# An antibody Fv against a PH domain-containing protein

The target comes from a PH domain-containing protein of Actinomycetes: MSNTDPTSYDDGAIRCDGEGVSIRCYYPWGAKRIAYASIRGVETLSLTGANKVRRWRIWGSGDFVHWWNLDTRRPSKTAALVLDVGGRVRPTITPDDPPAVARILTDRIG

The starting design pairs heavy-chain (HC) and light-chain (LC) variable domains: VH: EVQLEESGPELVKPGASVKISCKASGYTFTLGEINWLRQKPGQGLEWIGWVLVFQLYYNEKFKDKATLTADTSSSIVYMHLSSLTSDDNAVYFCTRSEADGYDTYWGEGTLLTVSS VL: DILMTQTPLSLPVSLGDQASISCRSSQSLLSFSGDNYLEWYLQKPGQSPTLLIYKASDRLSGVPDRFSGSGSGTDFTLKISRVEAEDLGVYYCFQHYDYTRTFGAGTKLEVK

Numbering is sequential along each chain. All structures and binding outcomes are computed, not measured in the laboratory.

The Fv sits across two target loops. HC CDR-H3 runs along target G87 to V89, while several HC side chains gather around target F64 and W67. The LC contacts target G62 to H66 and forms salt bridges with target R88 and R90. Each design is made from, and compared with, the best so far, called the template.

## HC E98N

HC E98, in CDR-H3, only grazes target F64 and R88. Binding-wise, the E98N variant is predicted to be severely impaired. It has no reliable pose. Losing a negative charge near R88 may matter, although such slight contacts explain little.

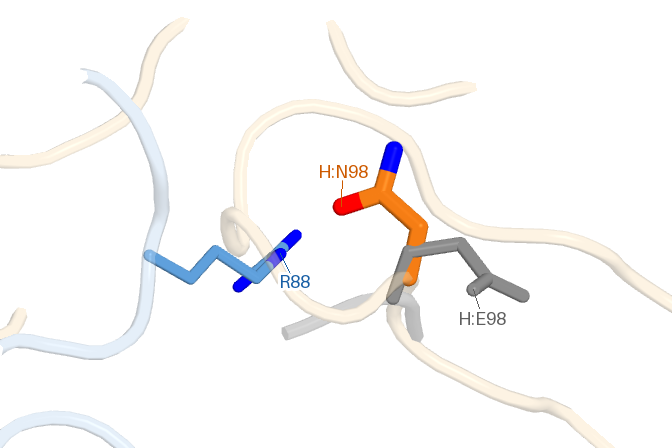
HC E98N is overlaid on the template pose near target R88, with the old side chain gray, the new one orange and target residues blue. Each close-up shows one of several predicted models, with close polar atoms joined by dashes; only those that persist from model to model count as bonds in the text.

## HC S97R and A99V

In CDR-H3, HC S97 lies against target F64 and R88. HC A99 touches target F64 and V89 and makes backbone hydrogen bonds with R88 and V89. Together, the changes are expected to render the Fv far less potent at binding. Its placement becomes uncertain. Arginine could repel R88 and branched valine could crowd the paired backbones, but neither is tested alone.

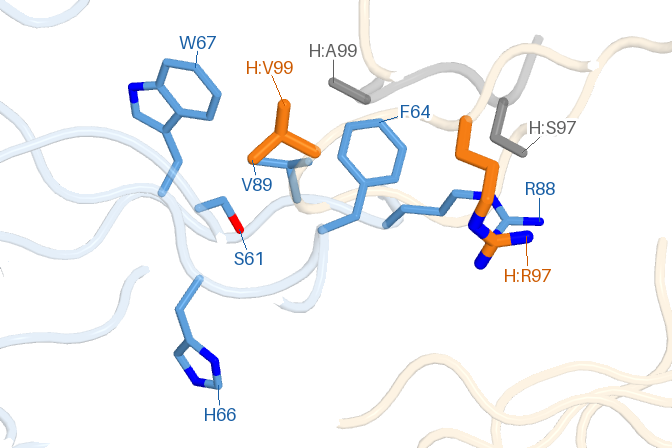
HC S97R and A99V are overlaid on the template pose near target F64, R88 and V89.

## LC R101Y

LC R101, in CDR-L3, hydrogen-bonds to the backbone of target G62. The R101Y variant is modelled as a much worse binder than the template. No dependable pose emerges. Tyrosine probably cannot reproduce arginine's flexible reach to the backbone carbonyl.

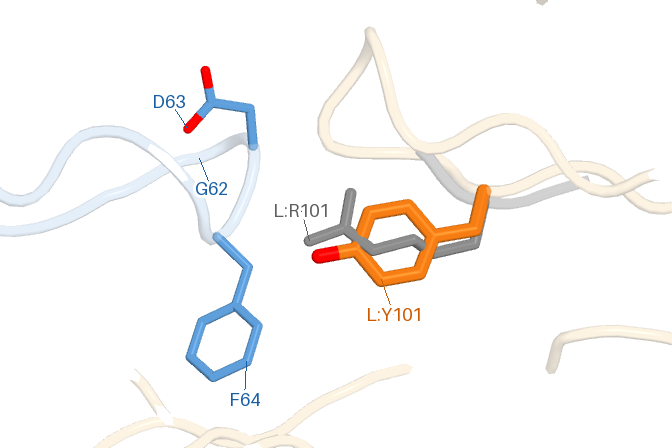
LC R101Y is overlaid on the template pose near target G62, D63 and F64.

## HC A99M

This change alters HC A99 alone, beside target F64, R88 and V89. Predicted binding is greatly impaired. The model cannot place the variant with confidence, suggesting that a long nonpolar side chain suits this spot poorly.

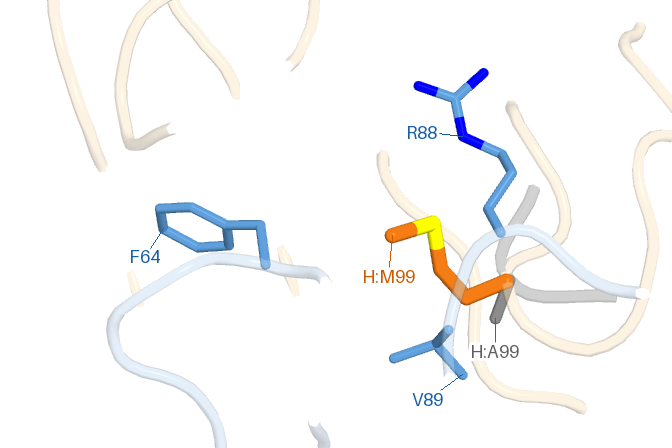
HC A99M is shown with target F64, R88 and V89.

## LC H96L

LC H96, in CDR-L3, hydrogen-bonds to the backbone of target D63. H96L may render the Fv much less potent in predicted binding. The pose is unresolved. Leucine's side chain cannot form hydrogen bonds, which could leave the target backbone without a partner.

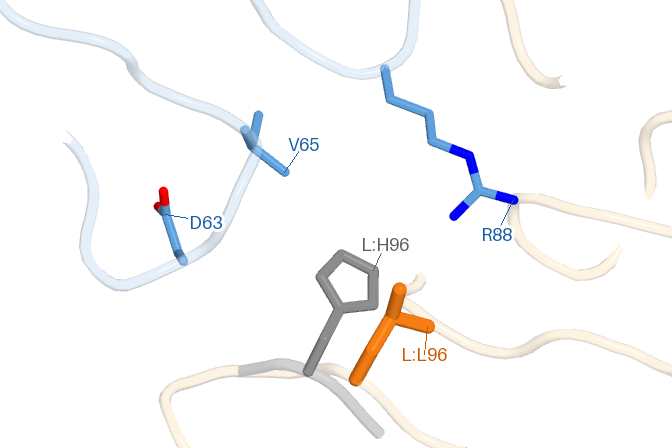
LC H96L is shown with target D63, V65 and R88.

## HC T30S and Y102N

HC T30, in CDR-H1, has no persistent target contact. HC Y102, in CDR-H3, rests on target G87 and R88 and hydrogen-bonds to the G87 backbone. The variant is predicted to bind about as well as the template, which is retained. HC S30 also lacks steady contact, while HC N102 hydrogen-bonds with R88, including its backbone. These bonds may offset the lost ring packing.

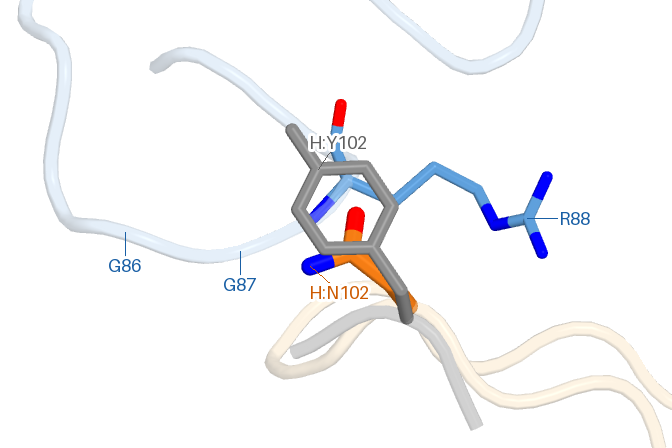
HC Y102N is shown with target G86, G87 and R88.

## HC S97L and A99V

These changes enlarge HC S97 and A99, both against target F64 and R88. Binding-wise, the computed result is impaired. No pose is trustworthy. The loss is smaller than with S97R and A99V, perhaps because leucine brings no positive charge toward R88. Valine's own effect remains unknown.

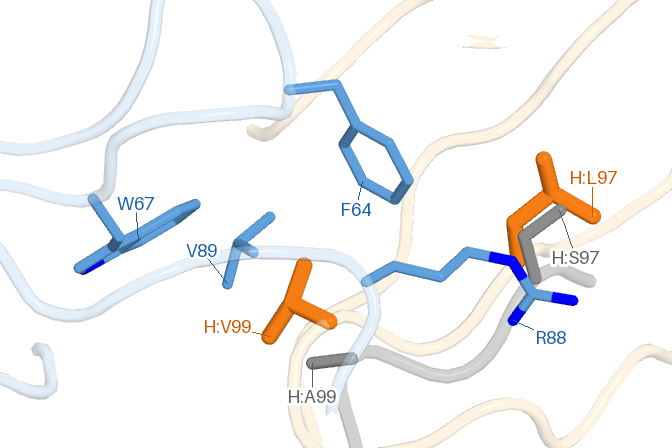
HC S97L and A99V are shown with target F64, W67, R88 and V89.

## HC E33I

HC E33, in CDR-H1, lies against target F64. E33I is expected to make the Fv far less potent at binding. It yields no convincing pose. Isoleucine might seem a natural neighbor for phenylalanine, so glutamate's shape or charge presumably does something the contact alone does not reveal.

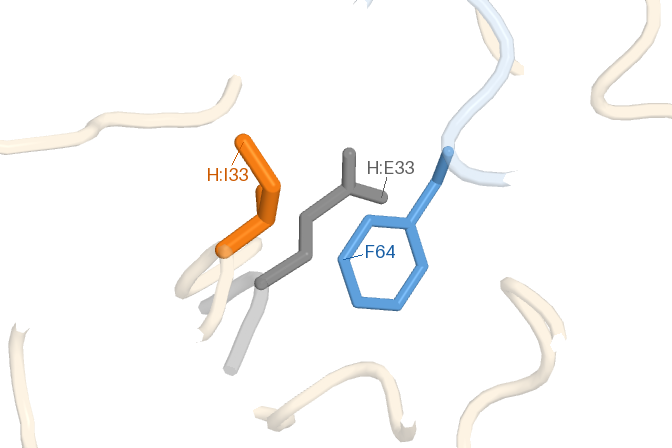
HC E33I is overlaid on the template pose beside target F64.

## HC E33F and LC Y37R

HC E33 touches target F64. LC Y37, in CDR-L1, packs against target D63 and V65 and hydrogen-bonds to D63 and H66. The variant is a much worse predicted binder than the template. Its orientation is uncertain. Arginine could in principle pair with D63, but any such benefit seems outweighed by one or both changes.

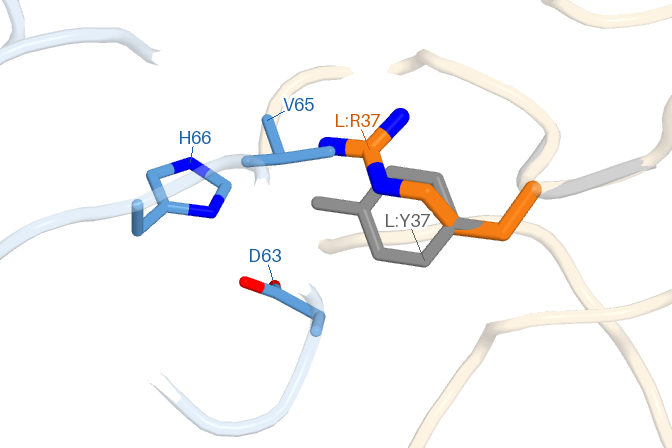
LC Y37R is overlaid on the template pose near target D63, V65 and H66.

## HC G101W

HC G101, in CDR-H3, makes a backbone-to-backbone hydrogen bond with target R88. Modelled binding is sharply impaired in the G101W variant. No reliable complex forms. Glycine probably permits a close approach or loop conformation that tryptophan cannot.

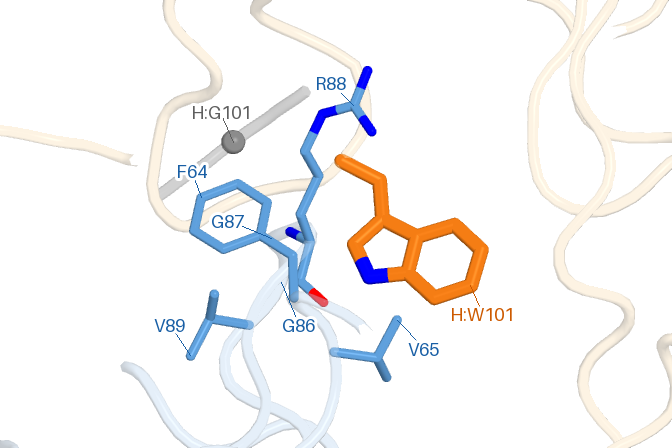
HC G101W is overlaid on the template pose near target F64, V65 and G86 to V89.

## HC E33R and LC Y37L

This design again changes HC E33, beside target F64, and LC Y37, beside target D63, V65 and H66. The pair is predicted to render the Fv far less potent at binding. The pose is again undetermined. The HC charge is reversed and the LC hydroxyl removed, and either could be responsible.

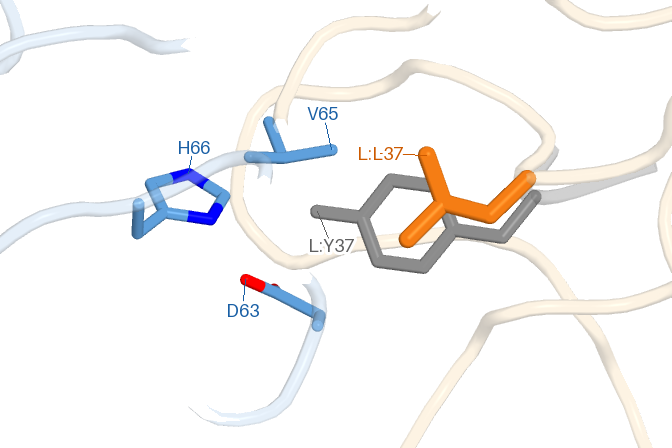
LC Y37L is overlaid on the template pose near target D63, V65 and H66.

## LC S33P

LC S33, in CDR-L1, hydrogen-bonds to target H66. The S33P variant is modelled as a better binder and becomes the template.

LC P33 rests against target E43 and R90. Its neighbor LC F32 trades packing on target R54 and H66 for packing on E43 and T44, and its backbone now hydrogen-bonds to H66. LC Y37 loses its hydrogen bond to target D63. Proline restricts the backbone and may hold the loop in a shape that better fits the target's strands.

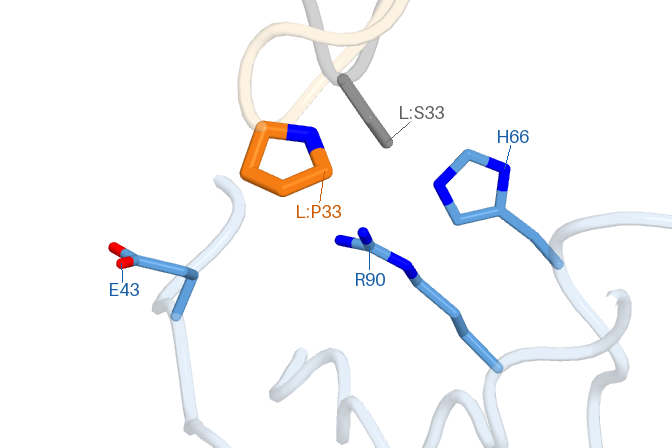
LC S33P is shown with target E43, H66 and R90.

## HC D103P

HC D103, in CDR-H3, only brushes target R88. Binding-wise, the D103P variant is predicted to be heavily impaired. It cannot be placed reliably. Proline removes both a negative charge and a backbone NH, and may distort the loop around R88.

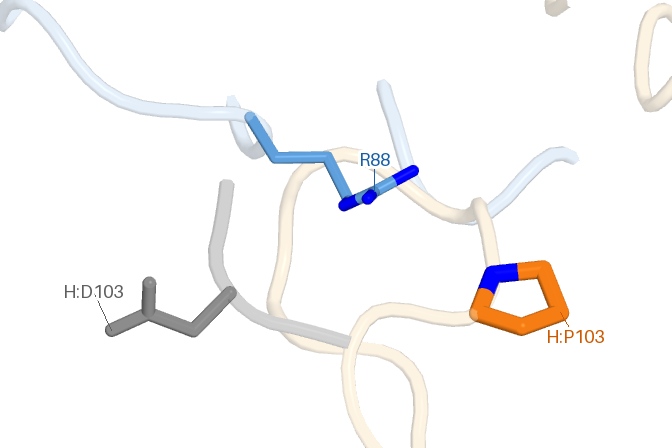
HC D103P is overlaid on the template pose beside target R88.

## HC F54E and D100N

HC F54, in CDR-H2, contacts target W59 in this template, while HC D100, in CDR-H3, grazes target K32. These changes are expected to leave the Fv much less potent at binding. No clear pose results. Lost aromatic packing, lost attraction to the lysine, or both could account for this.

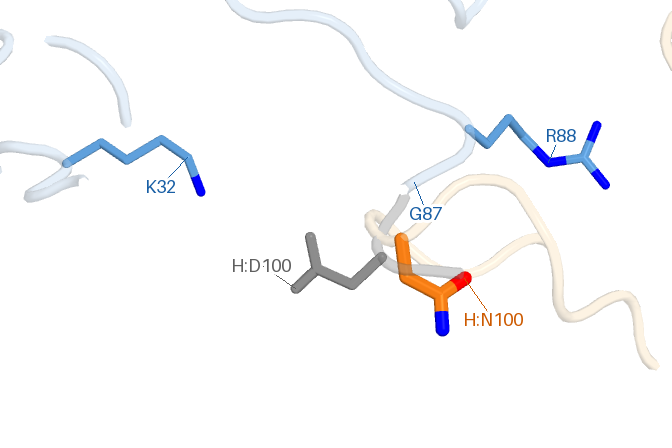
HC D100N is overlaid on the template pose near target K32, G87 and R88.

## HC Y57Q and A99E

HC Y57, in CDR-H2, makes no lasting target contact, while HC A99 lies along target F64, R88 and V89. The variant is a better predicted binder and becomes the template.

HC Q57 also has no steady contact. HC E99 gives up F64, keeps the backbone bonds and V89 packing, and adds a hydrogen bond to target Y27. HC L31 now reaches F64, and the HC D103 backbone bonds to R88. Glutamate offers a polar tip that methionine and valine lack, a plausible advantage, although its effect is not separated from Y57Q.

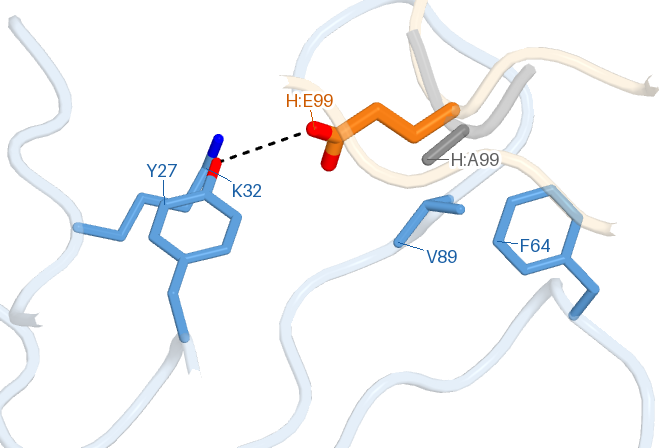
HC A99E is shown with target Y27, K32, F64 and V89.

## LC D98V

LC D98, in CDR-L3, lightly touches target G62 and D63. Computed binding is greatly impaired in the D98V variant. LC V98 still grazes G62, but neighboring LC Y99 loses its hydrogen bond to target R57. Aspartate may help shape the loop that presents this tyrosine.

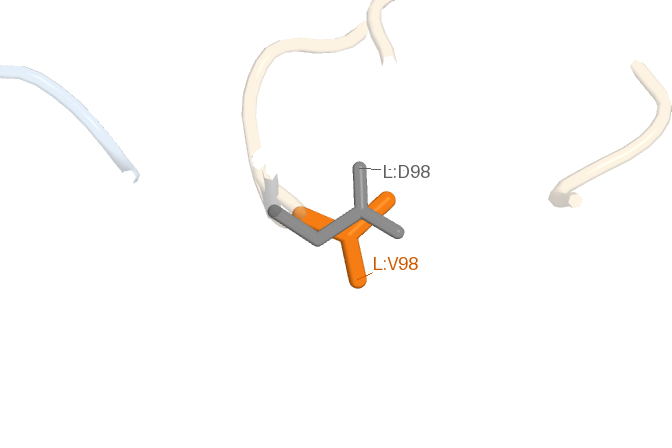
LC D98V is shown with no target residue close enough to draw.

## LC F32P

LC F32, in CDR-L1, packs against target E43, T44, L45 and V82, and its backbone hydrogen-bonds to target H66. F32P is predicted to render the Fv far less potent at binding. LC P32 touches target N51 instead, and LC P33 loses target R90. Proline, lacking both the aromatic ring and a backbone NH, probably cannot anchor the loop.

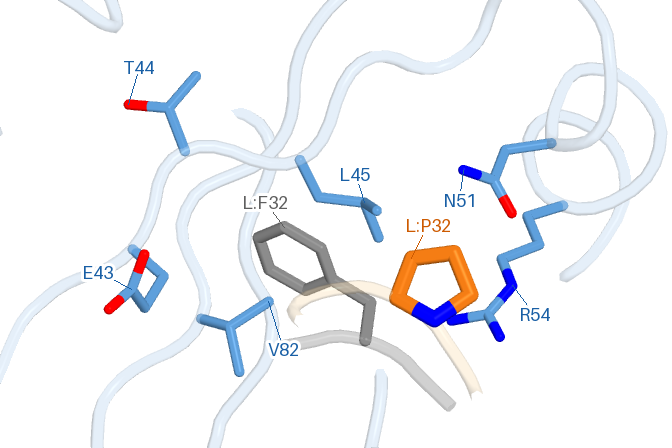
LC F32P is shown with target E43, T44, L45, N51, R54 and V82.

## What the target asks of a binder

The best design carries LC S33P, HC Y57Q and HC A99E: VH: EVQLEESGPELVKPGASVKISCKASGYTFTLGEINWLRQKPGQGLEWIGWVLVFQLQYNEKFKDKATLTADTSSSIVYMHLSSLTSDDNAVYFCTRSEEDGYDTYWGEGTLLTVSS VL: DILMTQTPLSLPVSLGDQASISCRSSQSLLSFPGDNYLEWYLQKPGQSPTLLIYKASDRLSGVPDRFSGSGSGTDFTLKISRVEAEDLGVYYCFQHYDYTRTFGAGTKLEVK

It is predicted to bind far better than the starting design, with moderate confidence in the interface.

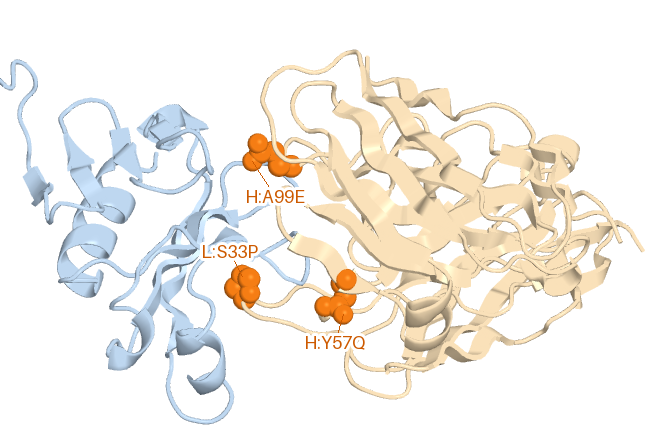
The final complex shows the target in pale blue, the binder in pale orange and the changed side chains as orange spheres.

The predictions favor a CDR-H3 whose backbone pairs with target R88 and V89. They support serine at HC 97, glycine at HC 101, and glutamate at HC 99 reaching target Y27, seen alongside HC Q57. HC 102 accepts tyrosine or, alongside HC S30, asparagine. Acidic HC E98 and D103 appear worth keeping, and LC E39 and D35 supply salt bridges to target R88 and R90.

At the other target loop, the predictions favor HC E33 against F64, flanked by HC L31 and L52, with LC H96 and R101 hydrogen-bonding to the backbone of D63 and G62. Against the target's strands, they favor aromatic LC F32 followed by rigid LC P33.

They disfavor methionine at HC 99, bulk at HC 101, proline at HC 103 or LC 32, and nonpolar replacements for HC E33, LC H96 or LC D98. Even residues that scarcely touch the target can be costly to replace.